Fitting a nanobody to Nocardia RNA polymerase subunit beta

A phenylalanine juts from a helix of the target, Nocardia DNA-directed RNA polymerase subunit beta, and four side chains of the starting nanobody gather around it. All structures and outcomes here are computed, and none has been confirmed by experiment.

Target: MAGVASTDESCRNPRRRRRDPRHLGSRTATEGYRTVGIAFSSDTVITRCDFYRRCGLPAEIDPSGELITFRTGNIGAITVPSALAAQVRLHLRDRGIDGGPIISHLRSKRWTFVVIPGVPDQWQLEGELFRLNVSVAGAGAEIALPAPTPASAAVRCWVQGPAGRSWPSGATVIEALRSCRSKAAWVIE

Starting nanobody: EVQLLESGGGEVQPGGSLRLSCAASGFTFSSYDMSWYRQAPGKQREWVSTITYKGYTFYAESVKGRFTISRDNAKNTLYLQMSSLRAEDTAVYYCAKPKYANWRVFGGEDLYWGQGTLVTVKP

Folding the sequences together gives this model.
């Protein structure tokens, strides 16, 4: 299912995503509920969560029924300022490496790479990542995924969806991030 | 609901010491990085120190060597030991927690804040 996540609450361009309702599958007439047996069932929190599980994410619906999350463990999350994250994505692509699932956080201007396995614990690496405003989610942390609700769509969407992808290791993403830093002209934050 | 309750502020002479505490509730404290920020009158809130969930510590250059951040996960409490205090350290000090693990830990709108505790270093 090529490009499925790029059409589900996609944020191909954050400045333009709000003006094209025909491209938001989560905004179909059946949005907000689900009827068993309908051939074109709506994109609901329940069906989206099931879809994520089929993609290999241990997704759960939170107690409010409006958020979809997963808890880190073997699957990790690395959150990177969006400008650097875009360079990392291109760096990986240029080397034939899939960047895996990537979430955009619209308000904070950061992307989250979903990785397996996660980043090894090293204090010297932690210092470098801290100075770059890069966050590696702690073990057992809850990671919010895009959900087909107005509240979720306002704040997060997929840069790259979870379907049909090879997931990078955390080490691969960190190595790419360090390479982009050493080769690019950096503006100190 | 997330609650962060700072305490330990007060008046102190230059060169003195204070220990700030932040009692945390409403989340799994041991799973999150925690930070201290401060805001002097008429200035923007600025980052002071961060301790990761694994215990790694980081400091703003202006406080390095004088302040020590620590945490007690059994008590859900974050600490800031301040020493060699200077007049420029006068500020309201805030405890901060990231809203979600996949958000930037240092963005203002991506943090829960406590009410703050006032530290006054008298000239």
């Amino acid at each position: 299912m090529a490009g499925v996540a790029s059409t589900d609450e996609s944020c191909r361009n954050p400045r333009r995503r709000r003006r094209d309702p025909r491209h938001l599958g989560s905004r179909t007439a059946t949005e907000g509920y689900r009827t068993v047996g309908i051939a074109f069932s709506s994109d609901t929190v329940i069906t989206r969560c099931d879809f994520y599980r089929r993609c290999g994410l241990p997704a759960e619906i939170d107690p409010s029924g409006e958020l979809i999350t997963f808890r880190t463990g073997n699957i990790g999350a690395i959150t990177v300022p969006s400008a650097l994250a875009a360079q990392v994505r291109l760096h990986l692509r240029d080397r034939g490496i899939d960047g895996g699932p990537i979430i955009s956080h619209l308000r904070s201007k950061r992307w989250t790479f979903v990785v397996i396995p996660g980043v090894p614990d090293q204090w010297q690496l932690e210092g470098e990542l801290f100075r770059l405003n890069v966050s590696v989610a702690g073990a057992g942390a809850e990671i919010a995924l895009p959900a087909p609700t107005p509240a979720s769509a306002a704040v997060r969407c997929w840069v790259q969806g979870p379907a049909g992808r090879s997931w990078p290791s955390g080490a691969t993403v960190i190595e790419a991030l360090r390479s982009c830093r050493s080769k690019a002209a950096w503006v100190i934050e | 609901e997330v609650q962060l309750l700072e305490s330990g502020g007060g008046e102190v002479q230059p060169g003195g010491s204070l220990r700030l505490s932040c009692a945390a509730s409403g989340f799994t404290f041991s799973s999150y990085d925690m930070s201290w920020y401060r805001q002097a009158p008429g200035k923007q809130r600025e980052w002071v120190s961060t301790i990761t969930y694994k215990g790694y510590t980081f400091y703003a250059e202006s406080v390095k060597g004088r302040f020590t951040i620590s945490r007690d996960n059994a008590k859900n409490t974050l600490y800031l030991q301040m020493s060699s205090l200077r007049a420029e350290d006068t500020a309201v000090y805030y405890c901060a927690k990231p809203k979600y693990a996949n958000w930037r830990v240092f963005g203002g709108e991506d943090l829960y804040w406590g009410q703050g505790t006032l530290v006054t270093v008298k000239p």

Numbering runs sequentially along each chain, not by an antibody scheme. That phenylalanine is target F130, met by binder W47, T50, F58 and F106. Every change is made to the best nanobody so far, called the template.

Q: In CDR3, N102 hydrogen-bonds to target T79, H105 and A144, while E109 forms a salt bridge with target R107. What does N102R+E109Y do?

A: The design is predicted to bind more weakly. It finds no reliable placement. Arginine may crowd the asparagine's niche, and tyrosine cannot keep the salt bridge, so either could be responsible.

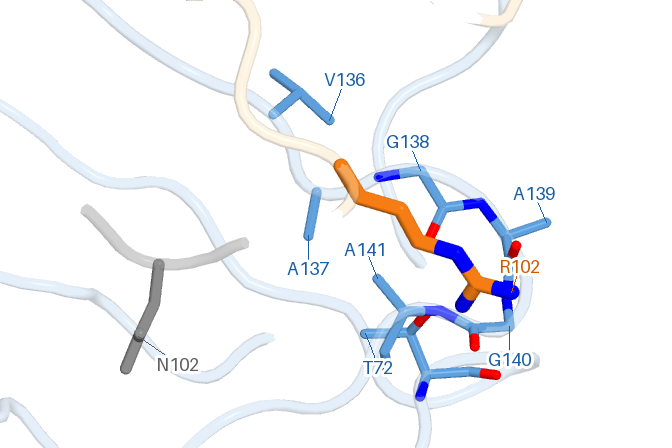
N102R is laid onto the template's pose with target V136 to A141, the old side chain gray, the new one orange and target residues blue. Dashes in these pictures mark polar contacts in a single prediction; the text counts only contacts that most of the models share.

Q: CDR3's R104 lies against target N133 and the like-charged R110, and binder D110 grazes target S108. How does R104K+D110I fare?

A: Predicted affinity is about the same, so the template stays. Lysine keeps the charge and both neighbours, while isoleucine makes no lasting contact, suggesting that little is at stake in either swap.

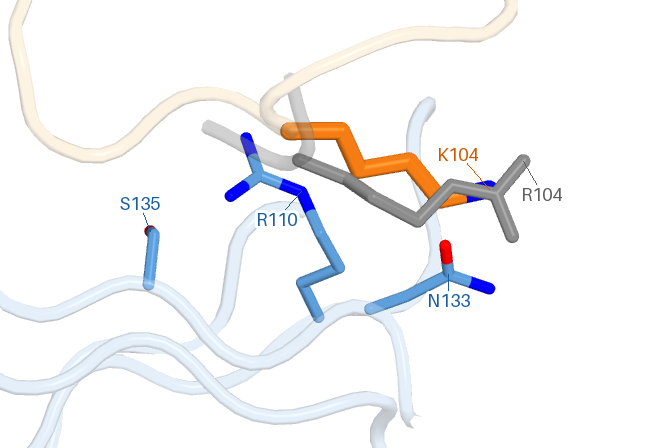
R104K is shown with target R110, N133 and S135.

Q: S31 in CDR1 brushes target G138 and A139, and N102 nestles among target H105, T112 and I143. What follows from S31E+N102H?

A: This is a poorer predicted binder. Its position on the target is too uncertain to read contacts from, though either larger side chain may lack room.

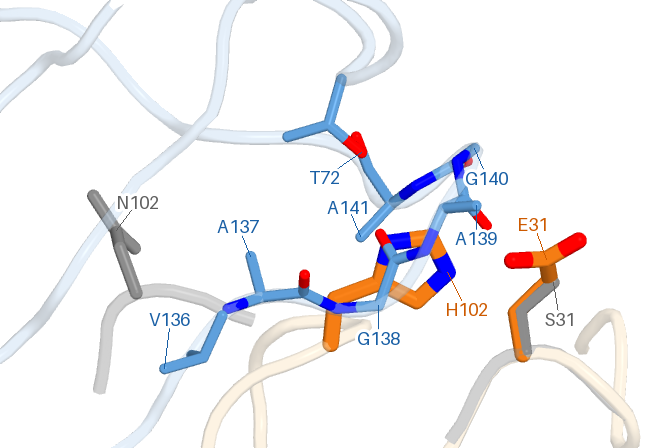
S31E+N102H is laid onto the template's pose, with target T72 and V136 to A141.

Q: W103 in CDR3 rests on target H105. What happens with W103T?

A: The design is predicted to bind far more tightly and becomes the template. Threonine only skims target H105 and R156, and binder E109 loses its salt bridge, but binder S31 and Y53 now reach target A141 and A137, respectively. Removing the bulky ring probably lets the other loops settle closer.

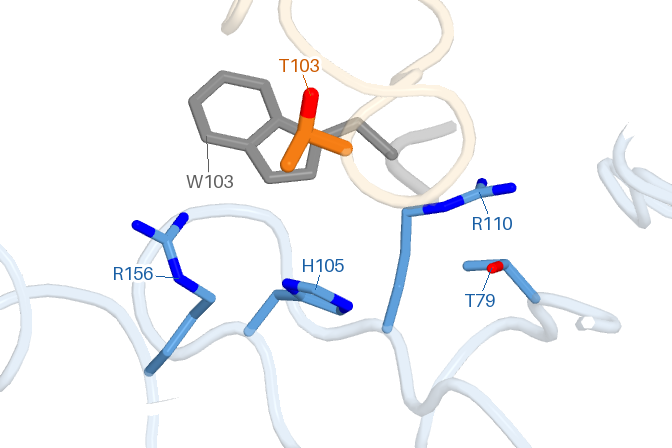
W103T is shown with target T79, H105, R110 and R156.

Q: Binder S31 now hydrogen-bonds to the backbone of target A139, and K54 in CDR2 pairs with target D121 and E126. What about S31N+K54R?

A: The pair is expected to reduce affinity. Asparagine bonds to target G140 instead, arginine keeps only the salt bridge to E126, and binder Y53 trades target A137 for D121. Even similar side chains may disturb the fit when they are longer.

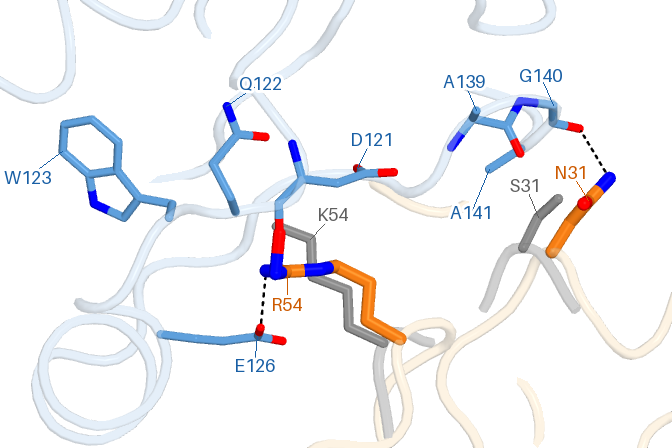
S31N+K54R appears with target D121, E126 and A139 to A141.

Q: F106 in CDR3 is one of the original neighbours of target F130. Does F106W alter the prediction?

A: Expected affinity hardly moves, and the change is not kept. Tryptophan also lies against F130, so either aromatic ring seems to serve.

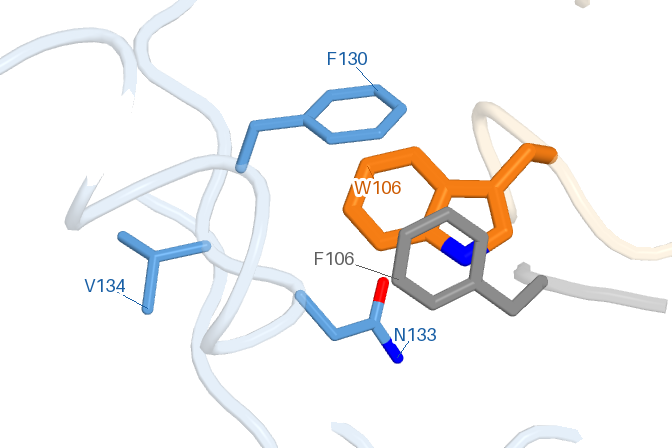
F106W is shown with target F130, N133 and V134.

Q: CDR3's Y100 covers target T69, E142 and A144, while N102 hydrogen-bonds to target H105 and A144. How does Y100D+N102F compare?

A: It is expected to be a weaker binder. Aspartate bonds to target H105, phenylalanine touches target T79, H105 and S108 without hydrogen bonds, and binder A101 loses its backbone bond to target E142. The loop appears to slip off the target strand.

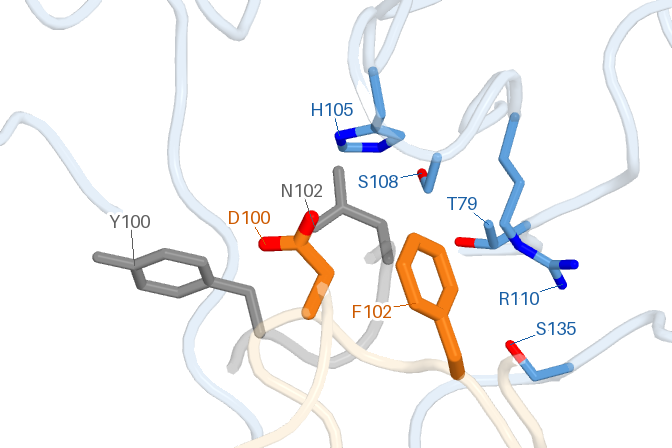
Y100D+N102F is shown with target T79, H105 and S108, the old binder laid onto the new pose.

Q: F58 in CDR2 sits against target G127 and F130. What is the effect of F58I?

A: Predicted binding is much the same, and the template keeps phenylalanine. Isoleucine still meets F130 and binder Y56 takes over G127, so a nonaromatic hydrophobic side chain may suffice.

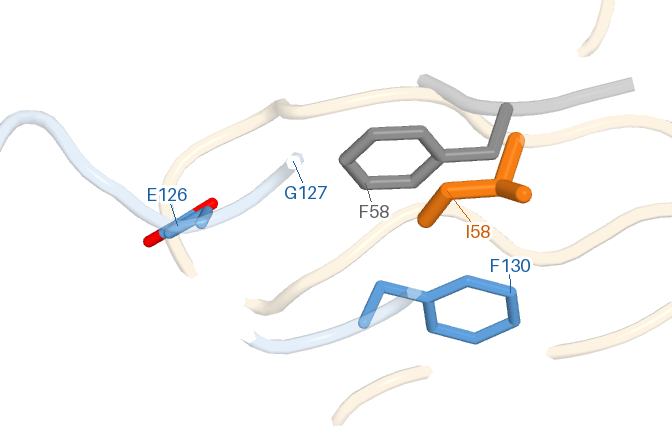
F58I appears with target E126, G127 and F130.

Q: Y53 in CDR2 lies over target A137 and G138, and Y100 in CDR3 over target T69, E142 and A144. What does Y53V+Y100V bring?

A: A far poorer predicted binder results, with no dependable docking position. Valine is probably too short to replace these broad rings, though the two changes cannot be judged separately.

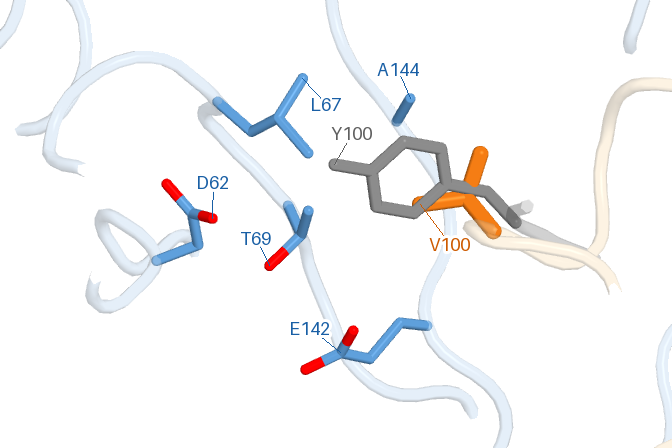
Y100V is shown with target L67, T69, E142 and A144.

Q: In CDR3, P98 has no lasting target contact and T103 only grazes target H105 and R156. How does P98G+T103W turn out?

A: The design is predicted to bind more weakly. Neither new residue holds the target, and binder N102 loses its hydrogen bonds to target H105 and A144. This fits the idea that bulk at 103 displaces the loop, although glycine may also loosen it.

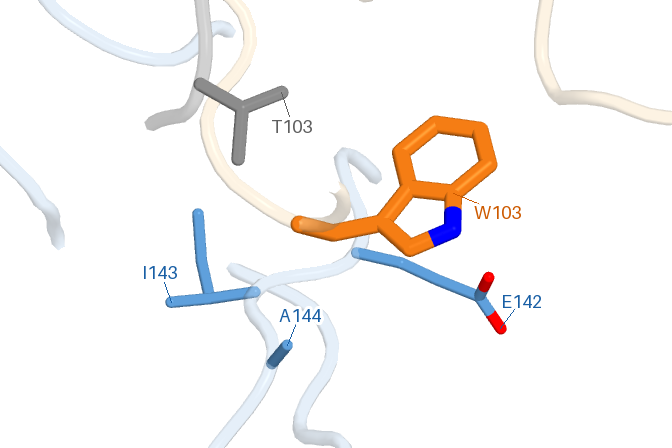
T103W is shown with target E142, I143 and A144, the old binder laid onto the new pose.

Q: Binder Y53 leans on the small target residues A137 and G138. What does Y53R do alone?

A: It is expected to reduce affinity. Arginine gains a salt bridge to target D121 and a bond to the V136 backbone, but leaves A137, while binder S31, T50 and F58 each lose a contact. The new charge pair apparently does not repay the lost packing.

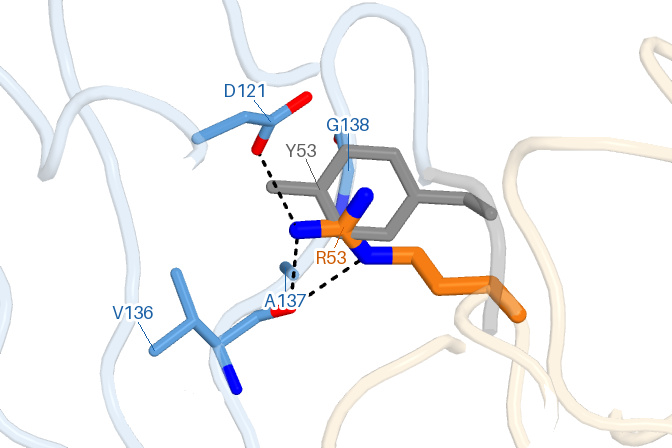
Y53R appears with target D121 and V136 to G138.

Q: Binder S31 bonds to target A139 and touches G140 and A141, while binder D110 brushes target R107. What comes of S31L+D110G?

A: The result is a poorer predicted binder. Leucine retains only G140, glycine has no steady partner, and binder Y32 and A101 lose packing contacts. Giving up serine's small size and hydroxyl is a plausible cause, but it is not isolated.

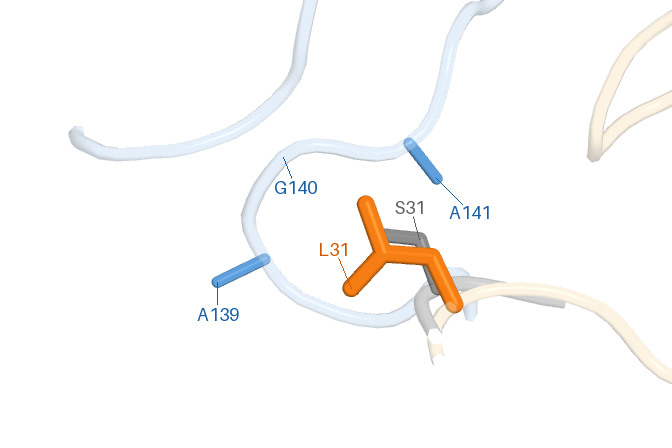
S31L is shown with target A139, G140 and A141.

Q: Y56 in CDR2 bonds to target D121 and lies on W123 and E126, while binder R104 skims target R110, F130 and S135. How does Y56R+R104Y fare?

A: It is expected to be a stronger binder and becomes the template. R56 keeps the packing and bonds to the backbone of target W123, Y104 just grazes target R110, and binder E109 regains its salt bridge to target R107. Arginine may suit this acidic patch despite nearby target R131, and removing the charge at 104 may also help.

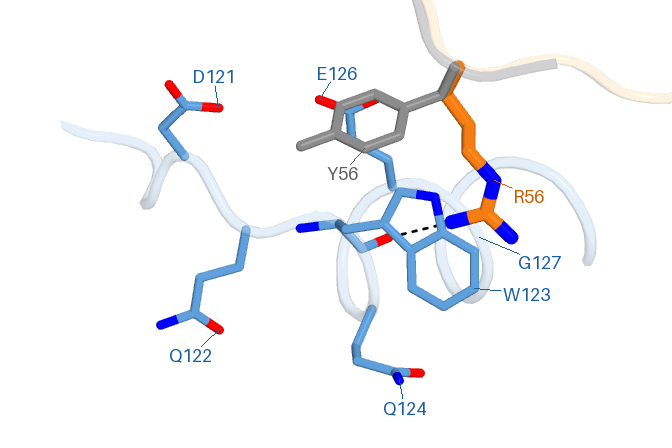
Y56R appears with target D121, W123 and E126.

Q: Binder R56 now holds target W123 and E126, and binder F58 meets target G127 and F130. What happens with R56T+F58W?

A: The design is predicted to bind far more weakly. Threonine bonds to E126 but loses W123, tryptophan extends to target R131, and binder D110 loses a salt bridge to target R107. Shorter reach at 56, extra bulk at 58 or both may shift the nanobody.

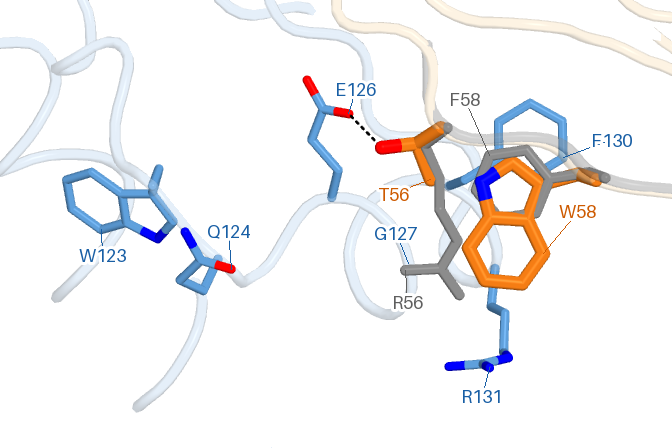
R56T+F58W is shown with target W123, E126, F130 and R131.

Q: Binder S31 and R56 hydrogen-bond to the target backbone at A139 and W123, respectively. Where does S31Y+R56F lead?

A: It is expected to reduce affinity sharply. Tyrosine lies against target A139 and G140, and phenylalanine against E126. Both backbone bonds vanish, as does binder D110's salt bridge, and ring packing seems unable to compensate.

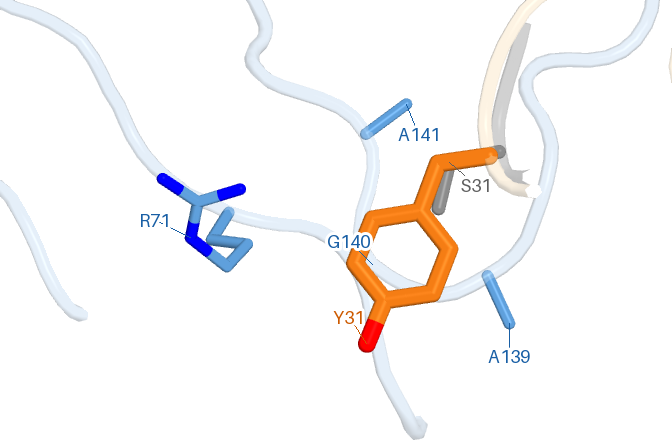
S31Y appears with target R71 and A139 to A141.

Q: K99 in CDR3 has no consistent partner on the target. Does K99I matter?

A: Predicted affinity stays roughly level, so the template stands. Isoleucine finds no partner either, which probably explains the indifference.

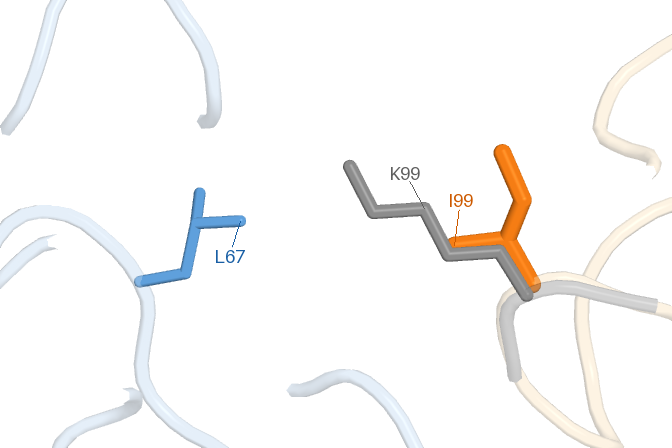
K99I is shown with target L67.

Q: Binder R56 engages target W123 and E126, and binder Y104 lightly touches target R110. What does R56Y+Y104F give?

A: It gives a poorer predicted binder. Tyrosine retains only E126, while phenylalanine grazes R110 as before. The lost hold on W123 is therefore the likelier cause.

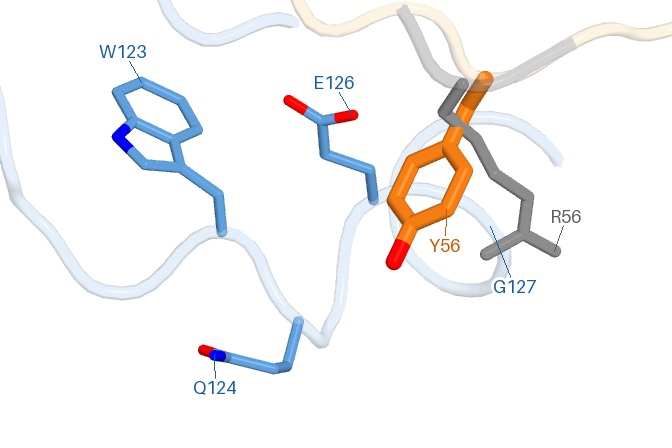
R56Y appears with target W123, Q124, E126 and G127.

The best design overall carries Y56R+W103T+R104Y. It is predicted to bind far more tightly than the starting nanobody, with moderate confidence in the modelled interface.

Final nanobody: EVQLLESGGGEVQPGGSLRLSCAASGFTFSSYDMSWYRQAPGKQREWVSTITYKGRTFYAESVKGRFTISRDNAKNTLYLQMSSLRAEDTAVYYCAKPKYANTYVFGGEDLYWGQGTLVTVKP

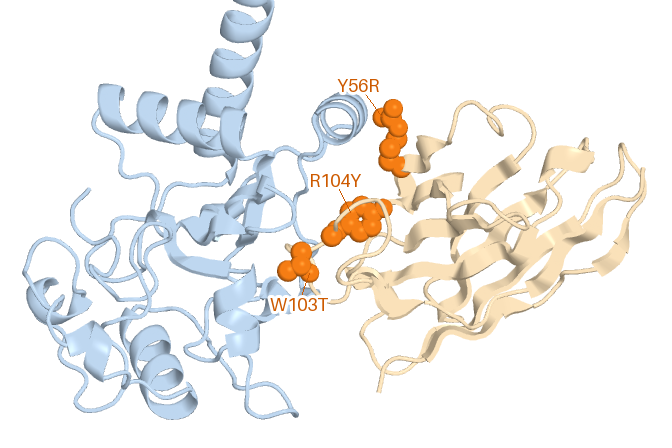
The final complex shows the target in pale blue and the binder in pale orange, with the changed side chains as orange spheres.

The predictions favor a binder that fits closely along target A137 to A144 while covering the F130 helix. Along that stretch they favor a small hydrogen-bonding serine at binder 31, broad tyrosine rings at 53 and 100, and an asparagine at 102 linking target H105, T112 and A144, although most of this evidence comes from paired changes. The clearest single lesson is to prefer compact threonine to tryptophan at 103.

At the helix, the favored binder surrounds target F130 with W47, T50 and a hydrophobic residue at 58, and its R56 reaches the backbone of target W123. Binder K54 pairs with target D121, and binder E109 and D110 with target R107. Binder positions 99 and 106 tolerate the swaps tried. The predictions argue against enlarging 31, 102 or 103, against trading hydrogen bonds to the target backbone for greasy bulk, and against gaining a salt bridge at the cost of close packing.